Substitutions at the interface between a nanobody and a bacterial heavy-metal-associated domain

The surface covered by the binder was a mixed one: the exposed edge of a β-sheet, the loops beside it, and one face of a neighbouring helix. Nonpolar side chains lay there among polar groups and a few positive charges. The target was a heavy-metal-associated domain-containing protein from Bacteria, and the binder was a nanobody of 120 residues. Every complex described here was modelled, and every binding outcome was computed from those models; nothing was measured.

Target sequence: MMIQEKFLVGGMTCSACSAHVQKAVEEQAGVQSVSVNLLTNSMKVEFDQNAVSEKEIIAAVEQEGYSSFRQS

Starting nanobody: EVQLVESGGGLVQPGGSLRLSCTTSTSVSSLVIVGWYRQAPGKQRELVASIFSNGITNYADSMKGRFTISRDNARNTVFLEMNNLTTEDTAVYYCNAIVRIEEYRATQYWGQGTQVTVSS

In the starting model, the third complementarity-determining loop (CDR3) of the binder ran along the target strand containing Phe69 and Arg70. Binder residues Tyr104 and Ala106 made backbone hydrogen bonds with that stretch, and Tyr104 also lay against Lys55 and Ile58 of the target helix. Framework residues Tyr37, Gln44 and Leu47 reached Asn41, Leu39 and Thr13 of the target. Each variant below was compared with the best design up to that point, the incumbent.

The first substitution was R105L, in CDR3. Scoring R105L suggested better binding to the target, and the variant became the incumbent. Arg105 of the binder had rested against Arg70 of the target, placing two positive charges close together. Leu105 kept the contact with Arg70 and added one with Ser72. Relief of charge repulsion probably contributed to the gain.

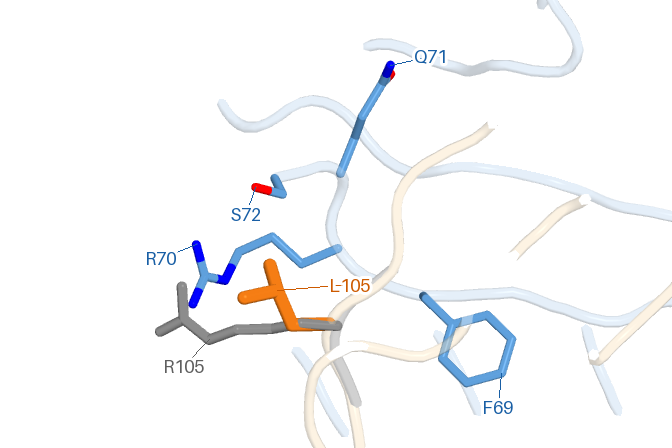
Close-up of R105L, with the old side chain in gray, the new one in orange and target residues Phe69, Arg70, Gln71 and Ser72 in blue. Here and below, any dashes link polar atoms that lie close in one sampled model; the text counts only contacts that most of the models share.

Next came I98T, also in CDR3. Per the model, binding after I98T moved sharply downward relative to the incumbent, and the substitution was dropped. Ile98 had made only light contact with target residues Leu8, Gly10 and Phe69. The variant gave no reliable pose, so its own contacts could not be read. The smaller, more polar threonine was perhaps less suited to these largely nonpolar neighbours.

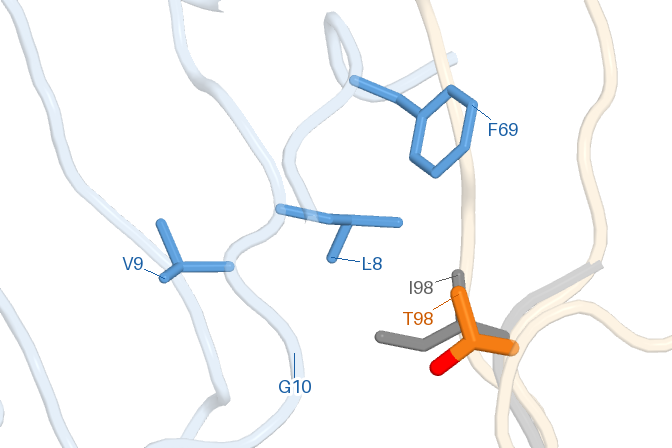
Close-up of I98T, laid onto the pose of the earlier design, with target residues Leu8, Val9, Gly10 and Phe69.

Two CDR3 substitutions were then made together, I98F and Y104I. This variant was predicted to engage the target more strongly than the incumbent did, and it was carried forward. Phe98 lay against Leu8, Val9, Gly10, Asn41 and Phe69 of the target, far more than Ile98 had touched. Ile104 kept the contacts with Lys55 and Ile58 and the backbone hydrogen bond with Arg70, and added Glu54. Binder Glu103 gained a salt bridge with Lys55, while Arg100 lost its contact with Phe69. The larger nonpolar surface of Phe98 may have helped, but the pair was not separated.

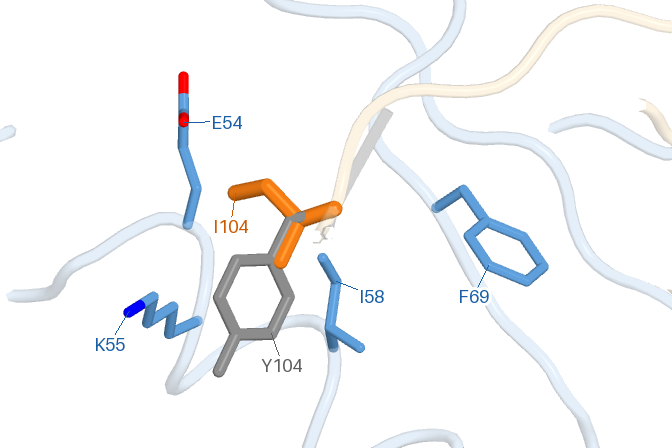
Close-up of Y104I, with target residues Glu54, Lys55, Ile58 and Phe69.

The substitution T107D lay near the end of CDR3. In terms of binding the target, T107D presumably made the binder about on par with the incumbent, which was retained. Thr107 had brushed against Leu8 and Ser72 of the target; Asp107 formed a hydrogen bond with Gln71 and sat more closely against Ser72. The contacts do not explain why this apparent gain brought no predicted benefit.

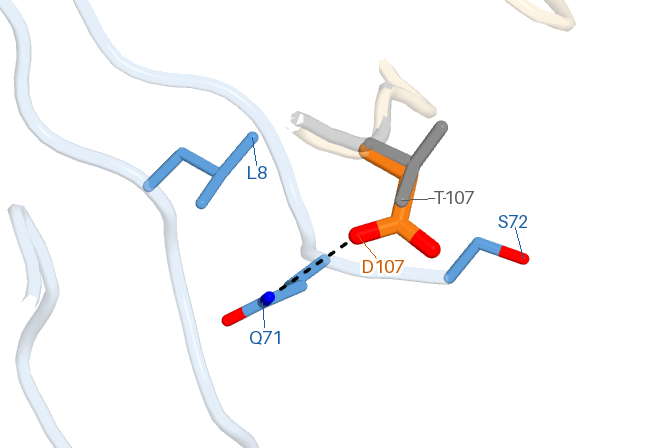
Close-up of T107D, with target residues Leu8, Gln71 and Ser72.

In CDR1, I33L was tried. Scoring I33L suggested roughly unchanged binding to the target, and the incumbent stood. Ile33 had lightly touched Gly10 and Ser67 of the target, whereas Leu33 settled against Gly10 alone. The two side chains are equal in size and both nonpolar, which probably accounts for the small effect.

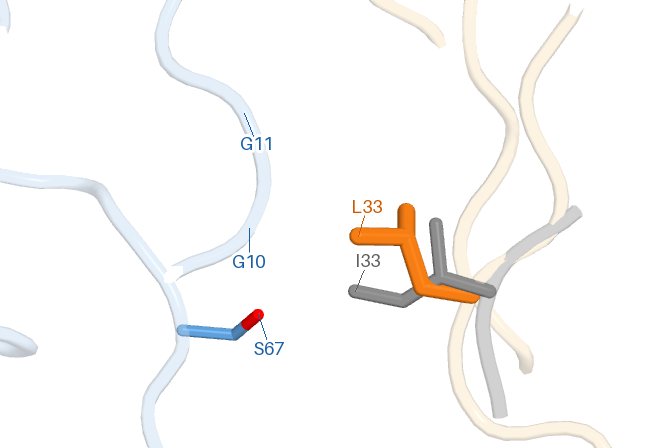
Close-up of I33L, with target residues Gly10, Gly11 and Ser67.

Q108E placed a negative charge at the end of CDR3. Per the model, binding after Q108E fell far below that of the incumbent, and the substitution was not kept. The side chain of Gln108 had hydrogen-bonded to the backbone of target Thr40, and the residue had also bonded to Asn41 and lain against Leu8. Glu108 held no lasting contact with the target. Contacts from binder Gln44, Leu47 and Phe98 to Leu39, Gly11 and Val9 were lost as well, although Phe52 gained Gly10 and Arg100 gained Phe69. A charged carboxylate was probably a poor substitute for the neutral amide here.

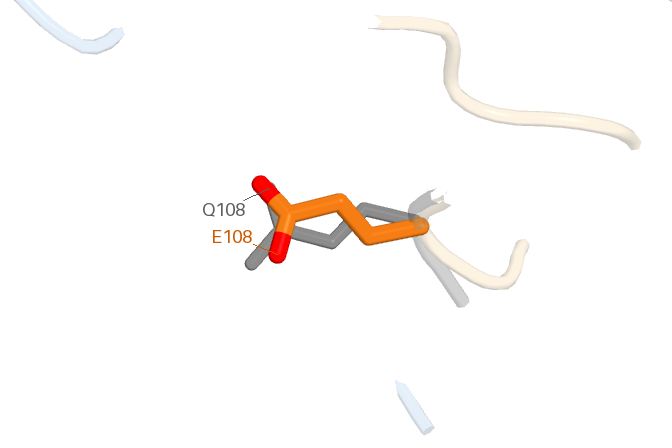
Close-up of Q108E, with the old binder laid onto the new pose and no target residue close enough to be drawn.

N96S and A106L, both in CDR3, were combined next. The variant was predicted to engage the target much less strongly than the incumbent did, and it was set aside. Asn96 had only grazed target Asn41, and Ser96 made no lasting contact. Leu106 retained both the contact with Phe69 and the backbone hydrogen bonds with Arg70 and Ser72 that Ala106 had made. The whole binder shifted, however: Tyr37 lost its hydrogen bond to Asn41, and Leu47 exchanged Gly11 and Thr13 for a backbone hydrogen bond with Leu39. The added bulk at position 106 may have forced the shift, but the two substitutions were not tested apart.

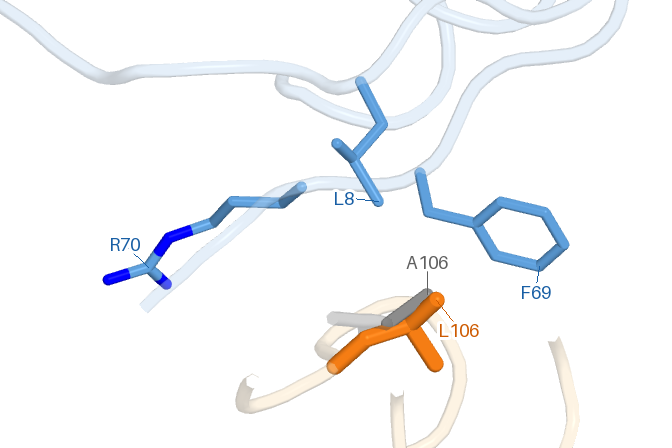
Close-up of A106L, with target residues Leu8, Phe69 and Arg70.

Three substitutions followed together: I33V in CDR1, and L105E and T107D in CDR3. In terms of binding the target, they presumably made the binder superior to the incumbent, and all three were carried forward. Glu105 kept the contacts of Leu105 with Arg70 and Ser72, adding a salt bridge with the former and a hydrogen bond with the latter. Val33 and Asp107 touched the target only lightly. Binder Phe52, in CDR2, gained contacts with Gly10, Gly11 and Ser67. Opposite charges at Glu105 and Arg70 offer a plausible reason, though no single substitution can be credited.

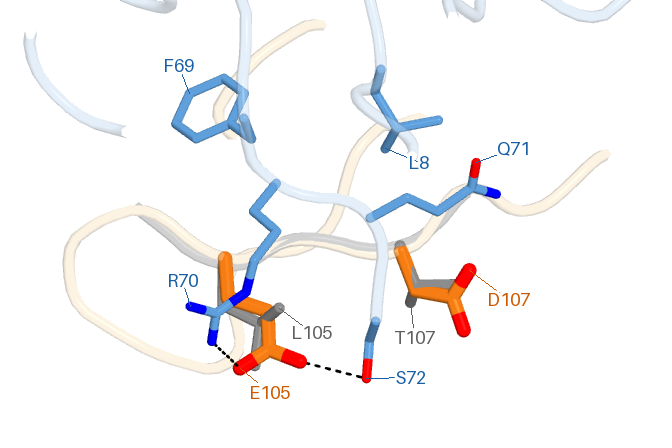
Close-up of L105E and T107D, with target residues Leu8, Phe69, Arg70, Gln71 and Ser72.

A106H returned to the position facing Phe69. Scoring A106H suggested far poorer binding to the target, and the incumbent was unchanged. Ala106 had combined a small side chain against Phe69 with backbone hydrogen bonds to Arg70 and Ser72. No dependable pose was obtained for His106, so the fate of those contacts is unknown. The larger, more polar side chain may simply not have fitted.

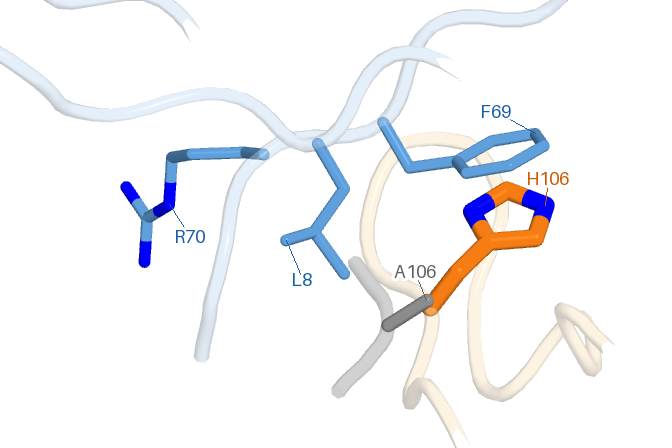
Close-up of A106H, with target residues Leu8, Phe69 and Arg70.

E105L restored the earlier leucine in the newer background. Per the model, binding after E105L moved neither clearly up nor down relative to the incumbent, which was kept. Leu105 gave up the salt bridge with Arg70 and the hydrogen bond with Ser72 but stayed against both residues. Nonpolar contact possibly compensated for the lost polar ones.

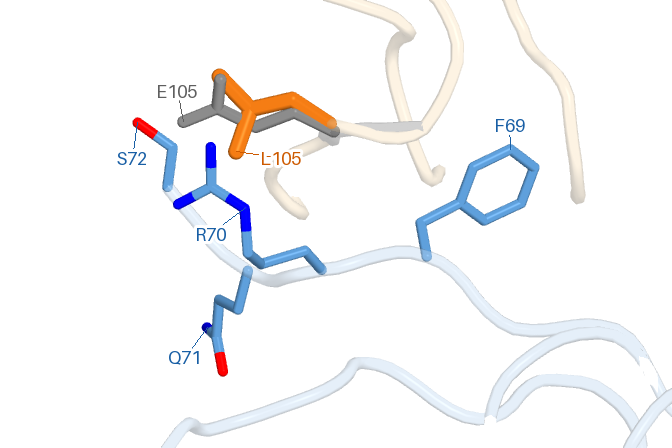
Close-up of E105L, with target residues Phe69, Arg70, Gln71 and Ser72.

E105D shortened the same side chain while keeping its charge. The variant was predicted to engage the target about as strongly as the incumbent did, and it was not adopted. Asp105 preserved the salt bridge with Arg70 but lost Ser72, and binder Ile104 lost Glu54. The retained negative charge may explain why so little changed.

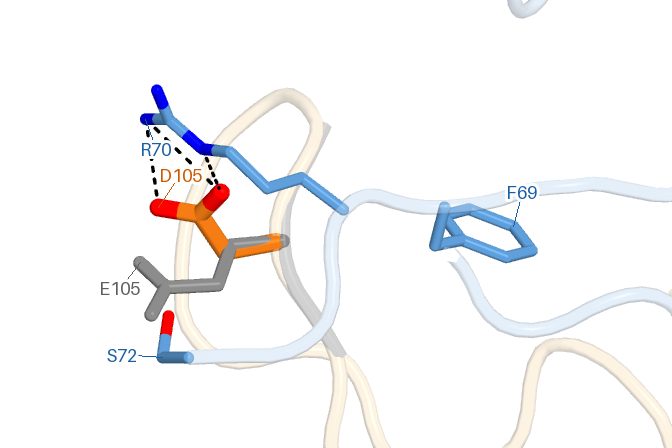
Close-up of E105D, with target residues Phe69, Arg70 and Ser72.

F98M and D107L were then introduced together in CDR3. In terms of binding the target, they presumably made the binder far inferior to the incumbent, and neither was kept. Met98 still met Leu8, Val9, Gly10 and Asn41 but no longer Phe69, while Leu107 lay against Ser72. Elsewhere, Phe52 lost Gly10 and Gly11, and Glu105 lost its hydrogen bond to Ser72; Arg100 gained Phe69 and Ile101 gained Ser72. Loss of the aromatic ring at position 98 may have mattered, but the pair leaves this unresolved.

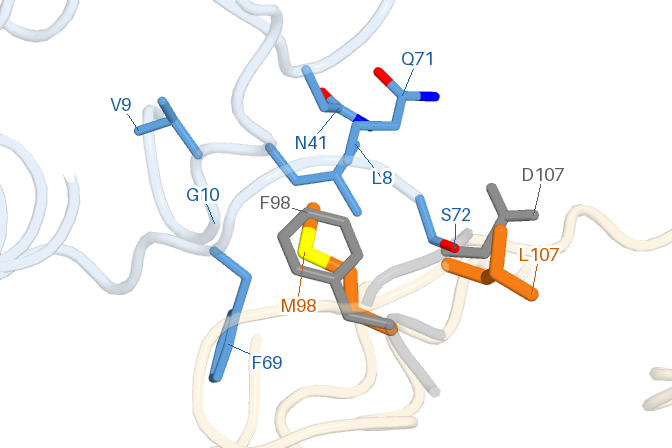
Close-up of F98M and D107L, with target residues Leu8, Val9, Gly10, Asn41, Phe69, Gln71 and Ser72.

N58K lay in CDR2. Scoring N58K suggested better binding to the target, and the variant became the incumbent. The side chain of Asn58 had hydrogen-bonded to the backbone of target Gly11; that of Lys58 bonded instead to the backbone of Gly65 and lay against Tyr66. Phe98 lost its contact with Phe69. The longer lysine probably helped by reaching Tyr66.

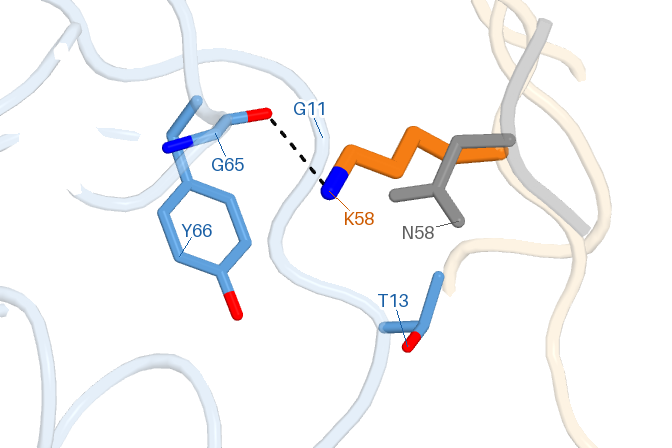
Close-up of N58K, with target residues Gly11, Thr13, Gly65 and Tyr66.

I104Y brought back the original tyrosine. Per the model, binding after I104Y stayed close to that of the incumbent, which was retained. Tyr104 kept Lys55, Ile58 and the backbone hydrogen bond with Arg70, but Glu54 was lost, as was the salt bridge between binder Glu103 and target Lys55. Asp107 gained Ser72. Both side chains evidently offered enough nonpolar surface for the helix.

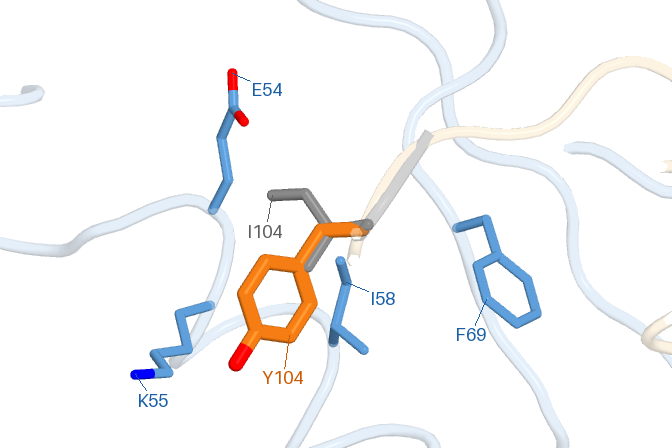
Close-up of I104Y, with target residues Glu54, Lys55, Ile58 and Phe69.

E105L was repeated, now alongside Lys58. The variant was again predicted to engage the target about as strongly as the incumbent did, and it was not adopted. Leu105 kept Arg70 and Ser72 without the salt bridge or hydrogen bond; Asp107 gained Ser72, and Lys58 lost Tyr66. As before, nonpolar contact may have offset the missing polar ones.

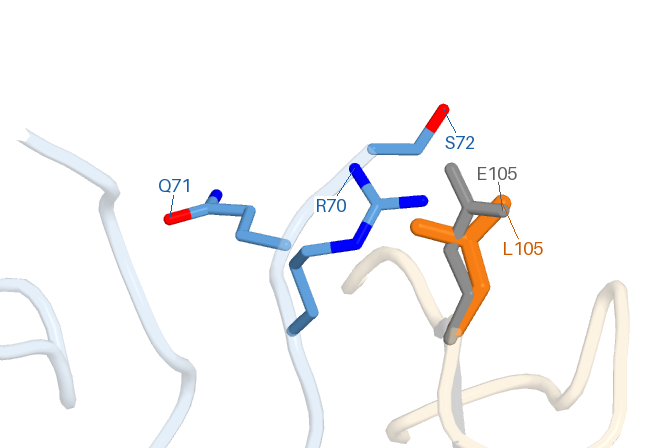
Close-up of E105L, with target residues Arg70, Gln71 and Ser72.

The last variant combined V32L in CDR1 with F98D and E105A in CDR3. In terms of binding the target, these presumably made the binder far inferior to the incumbent, and all were rejected. Leu32 still lay against Phe69, as Val32 had. Asp98 kept only Leu8 of the four residues Phe98 had met, and Ala105 made only light contacts. Phe52 and Lys58 both lost Tyr66, and Phe52 also lost Ser67. A charged side chain among nonpolar neighbours at position 98 is a likely contributor, though the three substitutions were not separated.

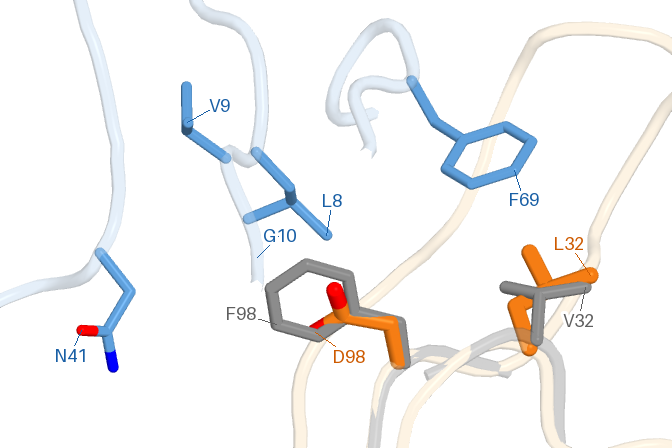
Close-up of F98D and V32L, with target residues Leu8, Val9, Gly10, Asn41 and Phe69.

The best design was therefore the N58K variant, which carried I33V, N58K, I98F, Y104I, R105E and T107D relative to the start. Its binding was predicted to be far better than that of the starting nanobody.

Final nanobody: EVQLVESGGGLVQPGGSLRLSCTTSTSVSSLVVVGWYRQAPGKQRELVASIFSNGITKYADSMKGRFTISRDNARNTVFLEMNNLTTEDTAVYYCNAFVRIEEIEADQYWGQGTQVTVSS

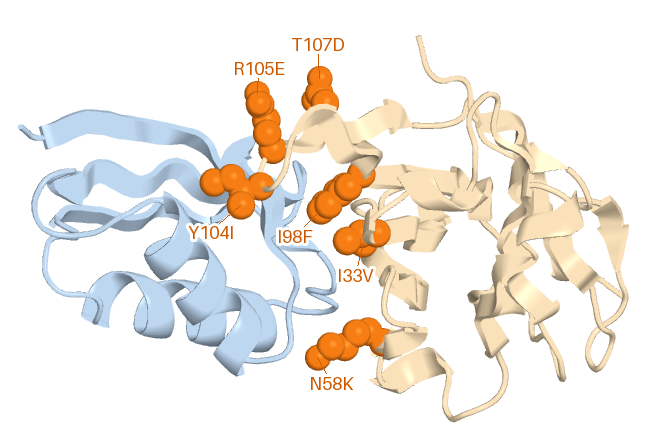
The whole final complex, with the target in pale blue, the binder in pale orange and the side chains that differ from the start as orange spheres.

Taken together, the predictions favor a binder whose CDR3 lies along the target strand at Phe69 to Ser72 while its flanks reach the helix and loops. Position 98 favored a large aromatic side chain against Leu8, Val9, Gly10 and Asn41; threonine alone was costly there, and methionine and aspartate appeared only in poor combinations. Position 106 favored small alanine: histidine was costly, as was leucine when paired with N96S. Position 108 favored the neutral amide of glutamine near Thr40 and Asn41, and a negative charge there is best avoided. Position 58 favored lysine, which reached Gly65 and Tyr66.

Other positions were more forgiving. Beside Arg70, position 105 accepted leucine, glutamate or aspartate about equally, and the clearest advice is to avoid a positive charge. Position 104 accepted isoleucine or tyrosine against the helix, and position 33 tolerated isoleucine or leucine, with valine present in a favorable combination. At position 107, threonine and aspartate were nearly equivalent when exchanged alone. Val32, Tyr37, Gln44, Leu47 and Phe52 also contributed contacts in the final model, but none was tested by itself, so their individual importance remains open.